Designing a nanobody against a bacterial DNA-binding protein

The target is a DNA-binding protein, or possibly one domain of it, from the Bacteroidota/Chlorobiota group.

Target sequence: MTIEEIQNICQQLRGVTEDIKWENHLCFNVGGKMFLVTAPDSTPATASFKVPDEIFEEVAAKKGFSPAAYLARYKWVYVDNINRLNLEEWQAYIKQSYDLIFAKLPTKIRKEISLNN

Starting nanobody: QVQLQESGGGLVQPGGSLRLSCAASGFTFSNSIMSWVRQAPGEGREWVSGILPGLDITDYADSVKGRFTIARDNVKNTLYLLMDSLKSDDTAVYYCAKIRYLSPSVSLSNIASWGQGTQVTVSS

In silico complex, binder last:
């Protein structure tokens, strides 16, 4: 897995933007809200993303996973190496995190994102 | 050069309160992840609290949740730790730390810089 492959997955989703937060985190956003945070300059590269409440404890207990610092109360998980997951797994988790964040956006913003493609 | 200078420590009775301060310079404080880390005698480092840039995202270790409050002042480039209901277990050197990554680690790979620390002693 590479950061470029993760970027390519995110680019297939509607209304996605990228920015750099906290000096060295490449973040992916929808409607101004993060759904994926990466640390591309870490060795190895790491990531954090939102999961459903129902699977949070299970996912956070996986090898190389933990509750994300600062974000655990929002059911975000941290993975210590992006190679813990393969391409298909990243596609599924990224889409799931995106959908969770998108569903919480104001209705006007959700409609704008859906219509502009 | 990153500089972090902690102050406000001291001797206090159980149930007492203290406010720690950390004067920061040499980096963009308002865009940095900041934390308090403590180390008791003969023990490893323990993450206490952290704050992301943006005023509403803070986090706390379970051992201090509800008793400690982290705050930052981006005008004065100062990080604070407001400590209430202090217990003997809170006795430690408290360090202000600049954090590299959004990660649960207190390893030296995740602590970009830290100060010399300020002693907090809770004793009856």
């Amino acid at each position: 897995m590479t950061i470029e492959e993760i970027q390519n997955i995110c680019q297939q989703l509607r209304g996605v933007t990228e920015d750099i937060k906290w000096e060295n985190h490449l973040c992916f956003n929808v409607g101004g809200k993060m759904f994926l945070v990466t640390a591309p300059d870490s060795t190895p590269a790491t990531a954090s993303f939102k999961v459903p409440d129902e699977i949070f404890e299970e996912v956070a207990a996986k090898k190389g996973f933990s509750p994300a610092a600062y974000l655990a109360r929002y059911k975000w998980v941290y993975v210590d190496n992006i190679n813990r997951l393969n391409l298909e797994e990243w596609q599924a988790y990224i889409k799931q995190s995106y959908d969770l964040i998108f569903a919480k956006l104001p209705t006007k913003i959700r409609k704008e994102i859906s219509l502009n493609n | 050069q990153v500089q972090l200078q902690e102050s406000g420590g001291g001797l206090v009775q159980p149930g007492g309160s203290l406010r720690l301060s950390c004067a920061a310079s040499g980096f963009t404080f308002s865009n940095s992840i900041m934390s308090w880390v403590r180390q008791a005698p003969g023990e490893g480092r323990e993450w206490v609290s952290g704050i992301l840039p943006g005023l509403d995202i803070t986090d706390y270790a379970d051992s201090v949740k509800g008793r400690f409050t982290i705050a930052r002042d981006n005008v004065k480039n100062t990080l604070y730790l407001l400590m209430d209901s202090l217990k003997s277990d809170d006795t430690a050197v408290y360090y202000c730390a600049k954090i590299r990554y959004l990660s649960p680690s207190v390893s030296l790979s995740n602590i970009a810089s830290w100060g010399q620390g300020t002693q907090v002693t809770v004793s009856s």

The site on the target combines loop residues, including Trp22, Glu23 and Ala68 to Leu71, with strand residues such as His25 and Tyr78. Below, residues belong to the nanobody unless marked as the target's, and numbering is sequential along each chain. All structures and binding changes are computed predictions, unconfirmed by measurement.

1. Q: Is leucine 52 to alanine, in CDR2, favourable for binding? A: Yes, it is predicted to be favourable, and this mutant becomes the running best. Leucine rests against target Trp22 and Tyr70, while alanine keeps only the tryptophan contact. The backbones of Pro53 and Asp56 gain hydrogen bonds to target Trp22 and Tyr74, respectively, so the smaller side chain may let the loop settle closer.

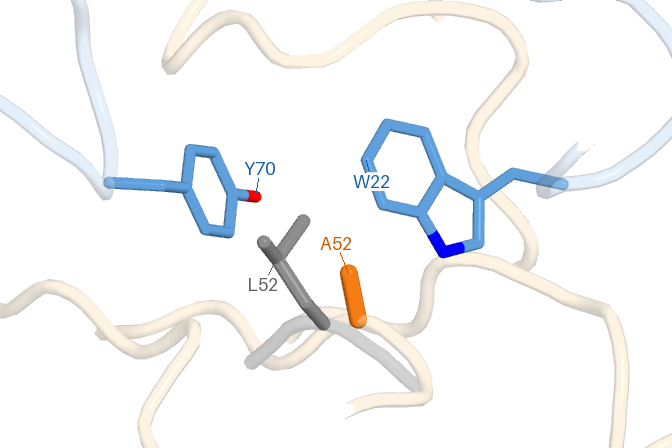
Leucine 52 to alanine, with the old side chain gray, the new one orange, and target Trp22 and Tyr70 blue. These views use one predicted model apiece and draw its polar contacts as dashes; the discussion ignores those that don't recur across predictions.

2. Q: Where does leucine 102 to isoleucine, in CDR3, stand relative to the running best? A: Behind it in predicted binding. Isoleucine still meets target Trp22 and Tyr70, and adds packing and a backbone hydrogen bond with target His25. These gains do not explain the decline.

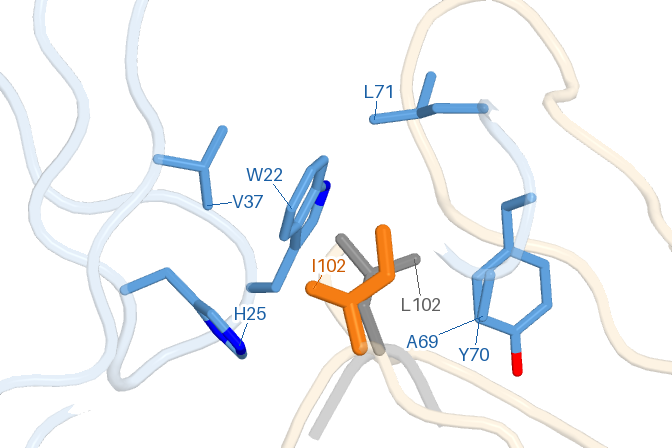
Leucine 102 to isoleucine, with target Trp22, His25 and Tyr70.

3. Q: Would leucine 102 to valine be a step backward? A: Yes, modelled binding worsens greatly. Valine has the same partners as isoleucine, and Ser103 and Pro104 reach target Tyr78, but Asp56 loses its backbone bond to target Tyr74. The shorter side chain may fill the space among the aromatic rings poorly.

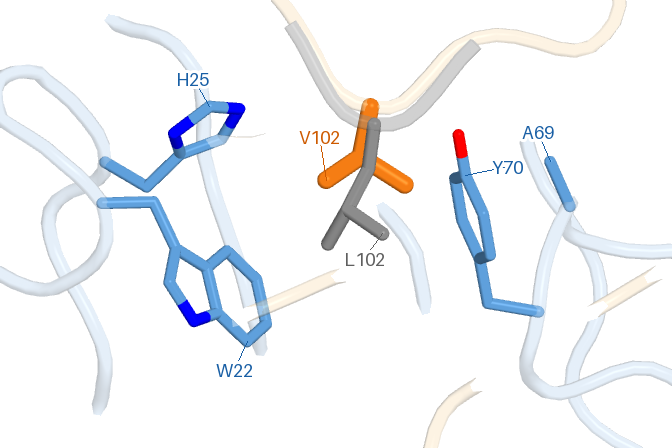
Leucine 102 to valine, with target Trp22, His25 and Tyr70.

4. Q: Does glycine 50 to isoleucine, in CDR2, reduce affinity? A: Yes, predicted affinity falls sharply. Glycine only grazes target Tyr70. Isoleucine packs against that ring, but Ile33 loses its packing there and Ser35 its hydrogen bond, which suggests crowding. Asp56 also loses its backbone bond to target Arg73.

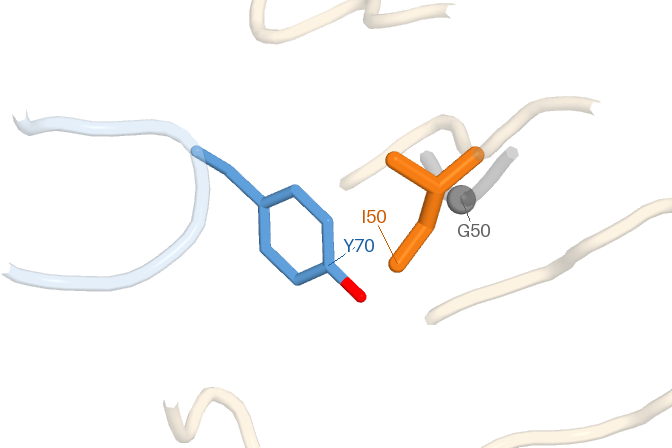
Glycine 50 to isoleucine, with target Tyr70.

5. Q: Are aspartate 56 to glycine, isoleucine 57 to proline and proline 104 to valine favourable together? A: No, the prediction is strongly unfavourable. In the running best, the Asp56 backbone bonds to target Arg73 and Tyr74, Ile57 lies against target Trp22, Tyr70 and Leu71, and Pro104 meets target Ala69. The mutant cannot be placed reliably. CDR2 and CDR3 may change shape, but no single mutation can be blamed.

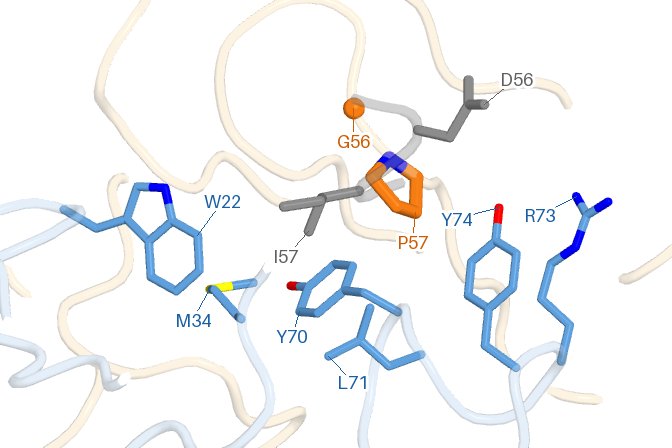
Isoleucine 57 to proline and aspartate 56 to glycine, with target Trp22, Tyr70 and Arg73.

6. Q: How does isoleucine 33 to tyrosine, in CDR1, compare with the running best? A: It is computed to be far behind. Tyrosine keeps the contacts with target Trp22 and Tyr70 and hydrogen-bonds to the latter's backbone. However, the nanobody shifts, perhaps to accommodate the ring: Asn31 rearranges its bonds, Ser35 loses target Tyr70, and Ala52 leaves target Trp22.

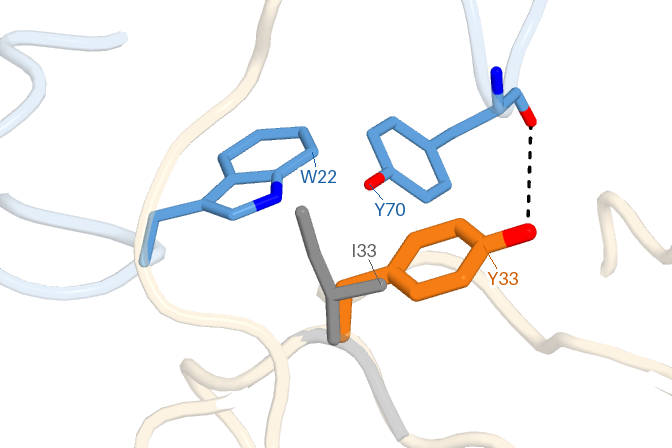
Isoleucine 33 to tyrosine, with target Trp22 and Tyr70 and the old binder overlaid on the new pose.

7. Q: Would isoleucine 33 to phenylalanine, serine 35 to arginine and glycine 50 to tyrosine set the binder back? A: Yes, predicted binding is much worse. All three original residues adjoin target Tyr70, and the mutant has no dependable modelled position. Three larger side chains probably overfill this region, though their effects cannot be separated.

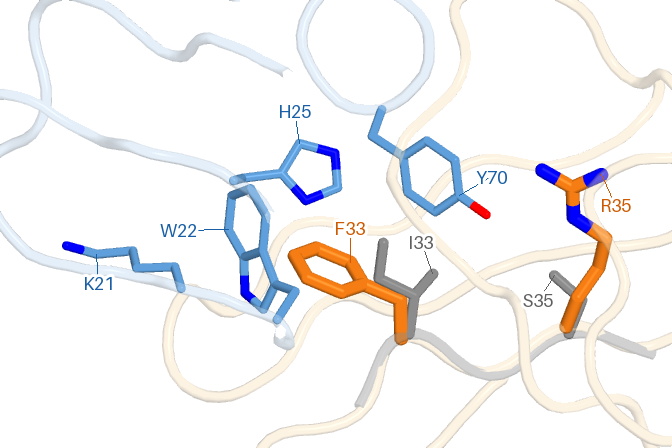
Isoleucine 33 to phenylalanine and serine 35 to arginine, overlaid on the earlier pose, with target Trp22 and Tyr70.

8. Q: Does aspartate 56 to tryptophan reduce affinity? A: No, predicted affinity seems steady. The backbone bond to target Arg73 survives, though that to target Tyr74 goes, and Ile33 and Ser35 lose their contacts with target Tyr70. This position binds through its backbone, which may explain its tolerance. The running best keeps aspartate.

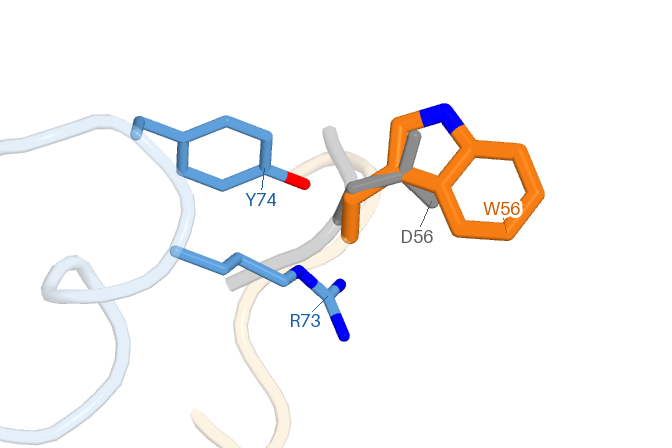
Aspartate 56 to tryptophan, with target Arg73 and Tyr74.

9. Q: Is serine 107 to aspartate, in CDR3, a favourable change? A: It is predicted to be neutral and is not kept. Neither residue touches the target consistently, so the added charge probably has little to act on.

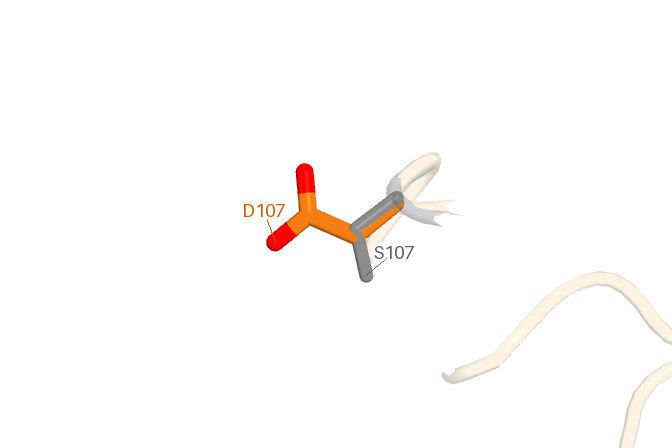
Serine 107 to aspartate, with no target residue near enough to draw.

10. Q: Where do alanine 52 to leucine, isoleucine 57 to proline and alanine 112 to serine leave the binder? A: Behind the running best in modelled binding. Leu52 regains target Tyr70, while position 57 trades target Trp22 and Tyr70 for target Tyr74. Position 112, in CDR3, has no lasting contact either way. Pro53 and Asp56 lose their backbone bonds to the target, suggesting that the combination unsettles CDR2.

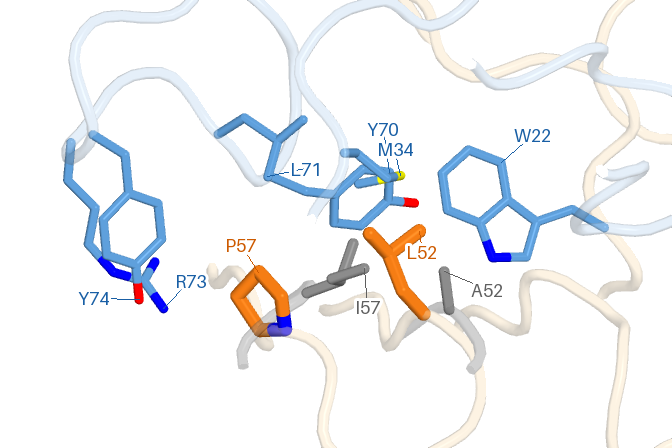
Isoleucine 57 to proline and alanine 52 to leucine, with target Trp22, Tyr70 and Tyr74.

11. Q: Would leucine 102 to isoleucine, serine 107 to aspartate and serine 109 to glycine be a step backward? A: Yes, binding is expected to worsen. Ile102 again adds target His25, while positions 107 and 109 remain without stable contacts. Ser103 and Pro104 gain target Tyr78, but Ser35 loses its bond to target Tyr70. The result resembles mutant 2, so isoleucine may account for it.

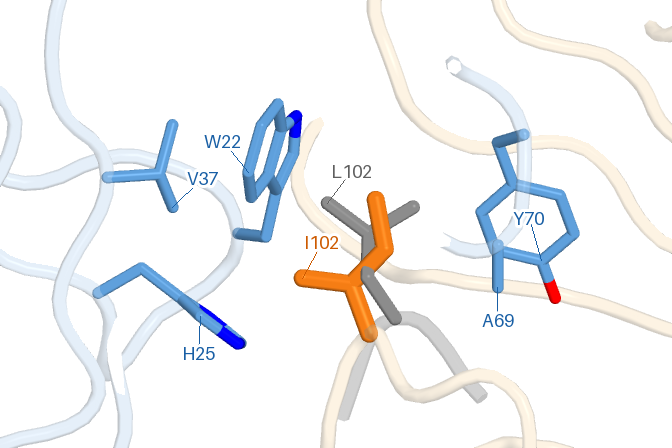
Leucine 102 to isoleucine, with target Trp22, His25 and Tyr70.

12. Q: Do proline 53 to glycine, serine 103 to glycine and serine 105 to proline reduce affinity? A: No, predicted affinity increases, and all three enter the running best. In CDR3, Gly103 turns a faint contact with target Ala69 into a hydrogen bond between backbones. Pro104 gains target Tyr78, and position 105, previously free, brushes target Ser66. In CDR2, Gly53 largely releases target Trp22, and Asp56 loses its backbone bonds. Glycine's flexibility and proline's rigidity may shape CDR3 well enough to compensate, but the gain belongs to the set.

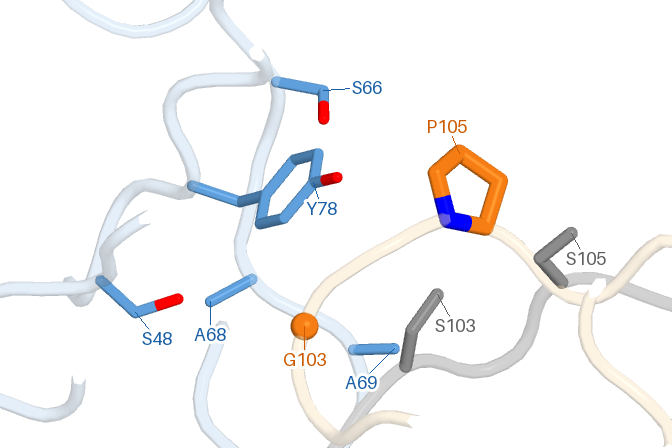
Serine 103 to glycine and serine 105 to proline, with target Ser66, Ala69 and Tyr78 and the old binder overlaid on the new pose.

13. Q: Is alanine 52 to leucine favourable in this background? A: It is neutral in the prediction, and alanine stays. Leucine adds target Tyr70, but Leu102 loses target Leu71 and Gly103 loses its bond to target Ala69. The changes may roughly cancel.

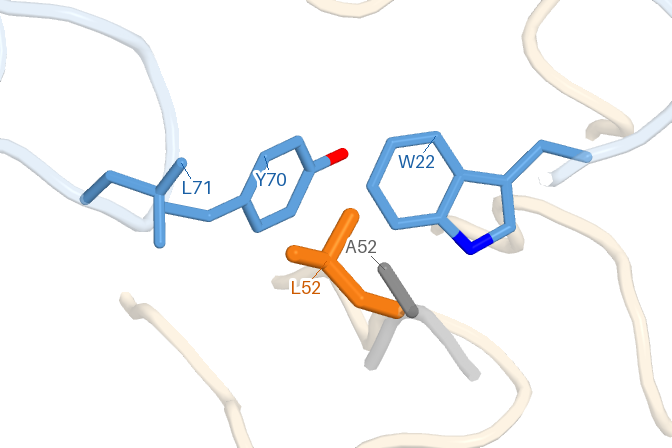
Alanine 52 to leucine, with target Trp22, Tyr70 and Leu71.

14. Q: Where do methionine 34 to leucine, isoleucine 51 to phenylalanine and leucine 102 to asparagine leave the binder? A: Far behind the running best in computed binding. Positions 34 and 51, in CDR1 and CDR2, lose their slight contact with target Tyr70. Asn102 gives up target Trp22, His25, Tyr70 and Leu71 and only skims target Tyr78 as the nanobody shifts. A polar amide probably suits this hydrophobic patch poorly, although the other mutations may contribute.

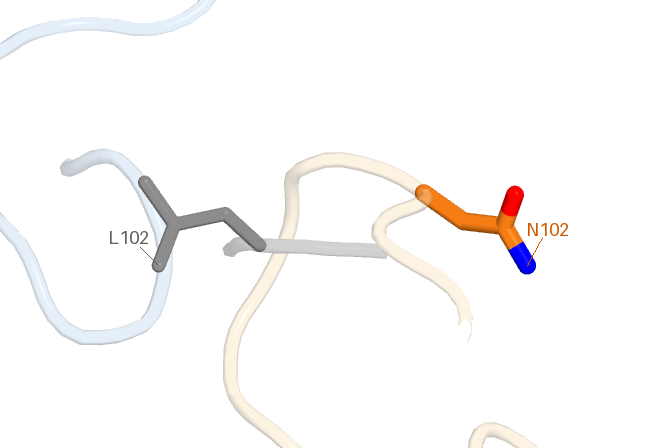
Leucine 102 to asparagine, with the old binder overlaid on the new pose and no target residue near enough to draw.

15. Q: Would leucine 102 to isoleucine be a step backward here? A: No, the prediction is more like standing still, and leucine stays. Both residues contact target Trp22, Tyr70 and Leu71 and bond through the backbone to target His25, against which Ile102 and Tyr101 now also pack. The altered loops may accommodate isoleucine's branching better than in mutant 2.

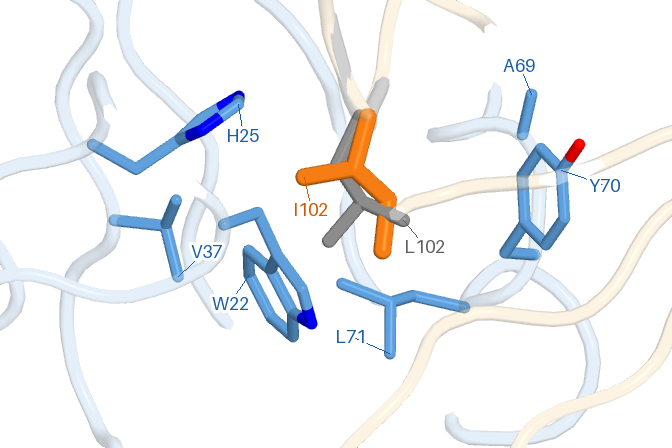
Leucine 102 to isoleucine, with target Trp22, His25, Tyr70 and Leu71.

16. Q: Does isoleucine 99 to valine, in CDR3, reduce affinity? A: No, predicted affinity rises, and valine joins the running best. Valine is one carbon smaller, but both residues only graze target Tyr70, so the contacts leave the gain unexplained.

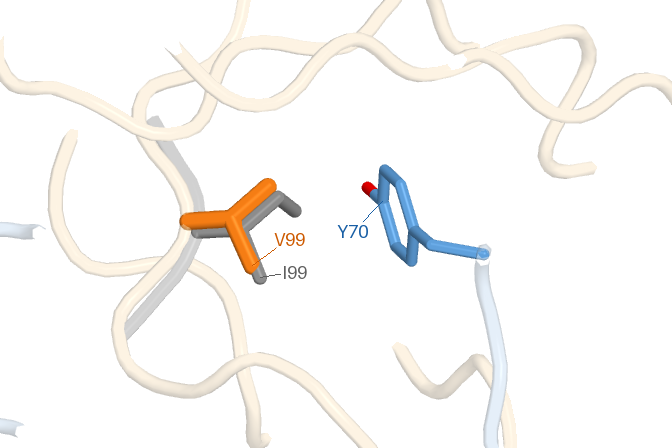
Isoleucine 99 to valine, with target Tyr70.

17. Q: Is alanine 52 to leucine favourable alongside Val99? A: No, it is predicted to be unfavourable. Leucine again reaches target Tyr70, but Leu55 loses target Lys21, Gly103 its bond to target Ala69, and Pro105 its packing against target Tyr78. Bulk here seems to cost contacts elsewhere, with a net effect that depends on the background.

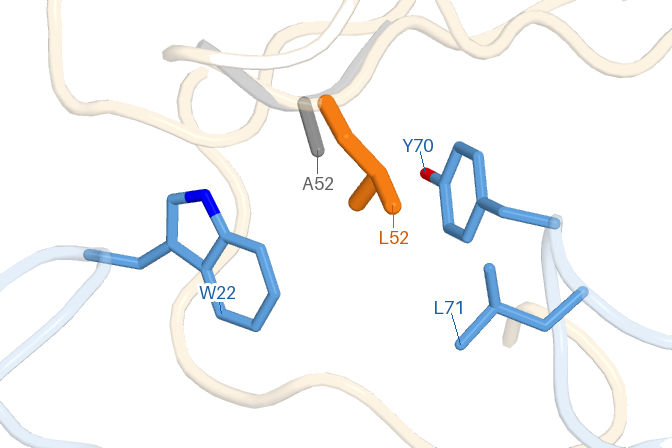
Alanine 52 to leucine, with target Trp22, Tyr70 and Leu71.

18. Q: Where does leucine 102 to isoleucine stand alongside Val99? A: Level with the running best in modelled binding, so leucine stays. The existing contacts persist, and Ile102 and Tyr101 again add packing against target His25 without evident benefit.

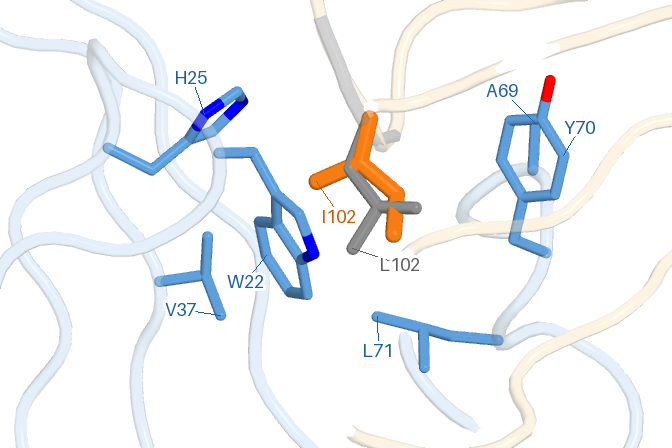
Leucine 102 to isoleucine, with target Trp22, His25, Tyr70 and Leu71.

The overall best is mutant 16, which carries Ala52, Gly53, Val99, Gly103 and Pro105. It has a confidently modelled interface and is predicted to bind far better than the starting nanobody.

Final sequence: QVQLQESGGGLVQPGGSLRLSCAASGFTFSNSIMSWVRQAPGEGREWVSGIAGGLDITDYADSVKGRFTIARDNVKNTLYLLMDSLKSDDTAVYYCAKVRYLGPPVSLSNIASWGQGTQVTVSS

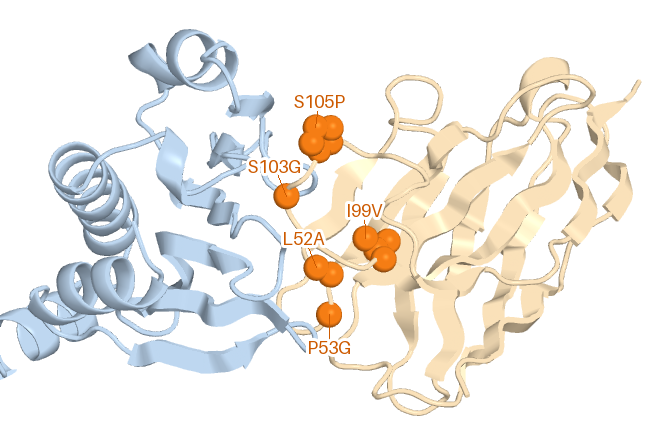
The final complex, with the target pale blue, the binder pale orange and the changed side chains as orange spheres.

The predictions favour aliphatic side chains against the patch formed by target Trp22, Tyr70 and Leu71, supplied by Ile33, Leu55, Ile57 and Leu102. Around it, Lys98 forms a salt bridge with target Glu23, and Asn31, Thr58 and Asp59 hydrogen-bond to target Trp22, Arg73 and Tyr70, respectively. Tyr101 covers target Asn24, Ala39 and Ser42.

They also favour small residues at 50 and 52, valine at 99, and Gly53, Gly103 and Pro105 as a set, with the CDR3 backbone bonded to target Ala69 and its prolines against target Tyr78. Leucine is the safest choice at 102, where isoleucine at best matches it. The predictions argue against bulk at 33 or 50 and valine at 102. Proline at 57 and asparagine at 102 also look unfavourable, though they appear only in combinations.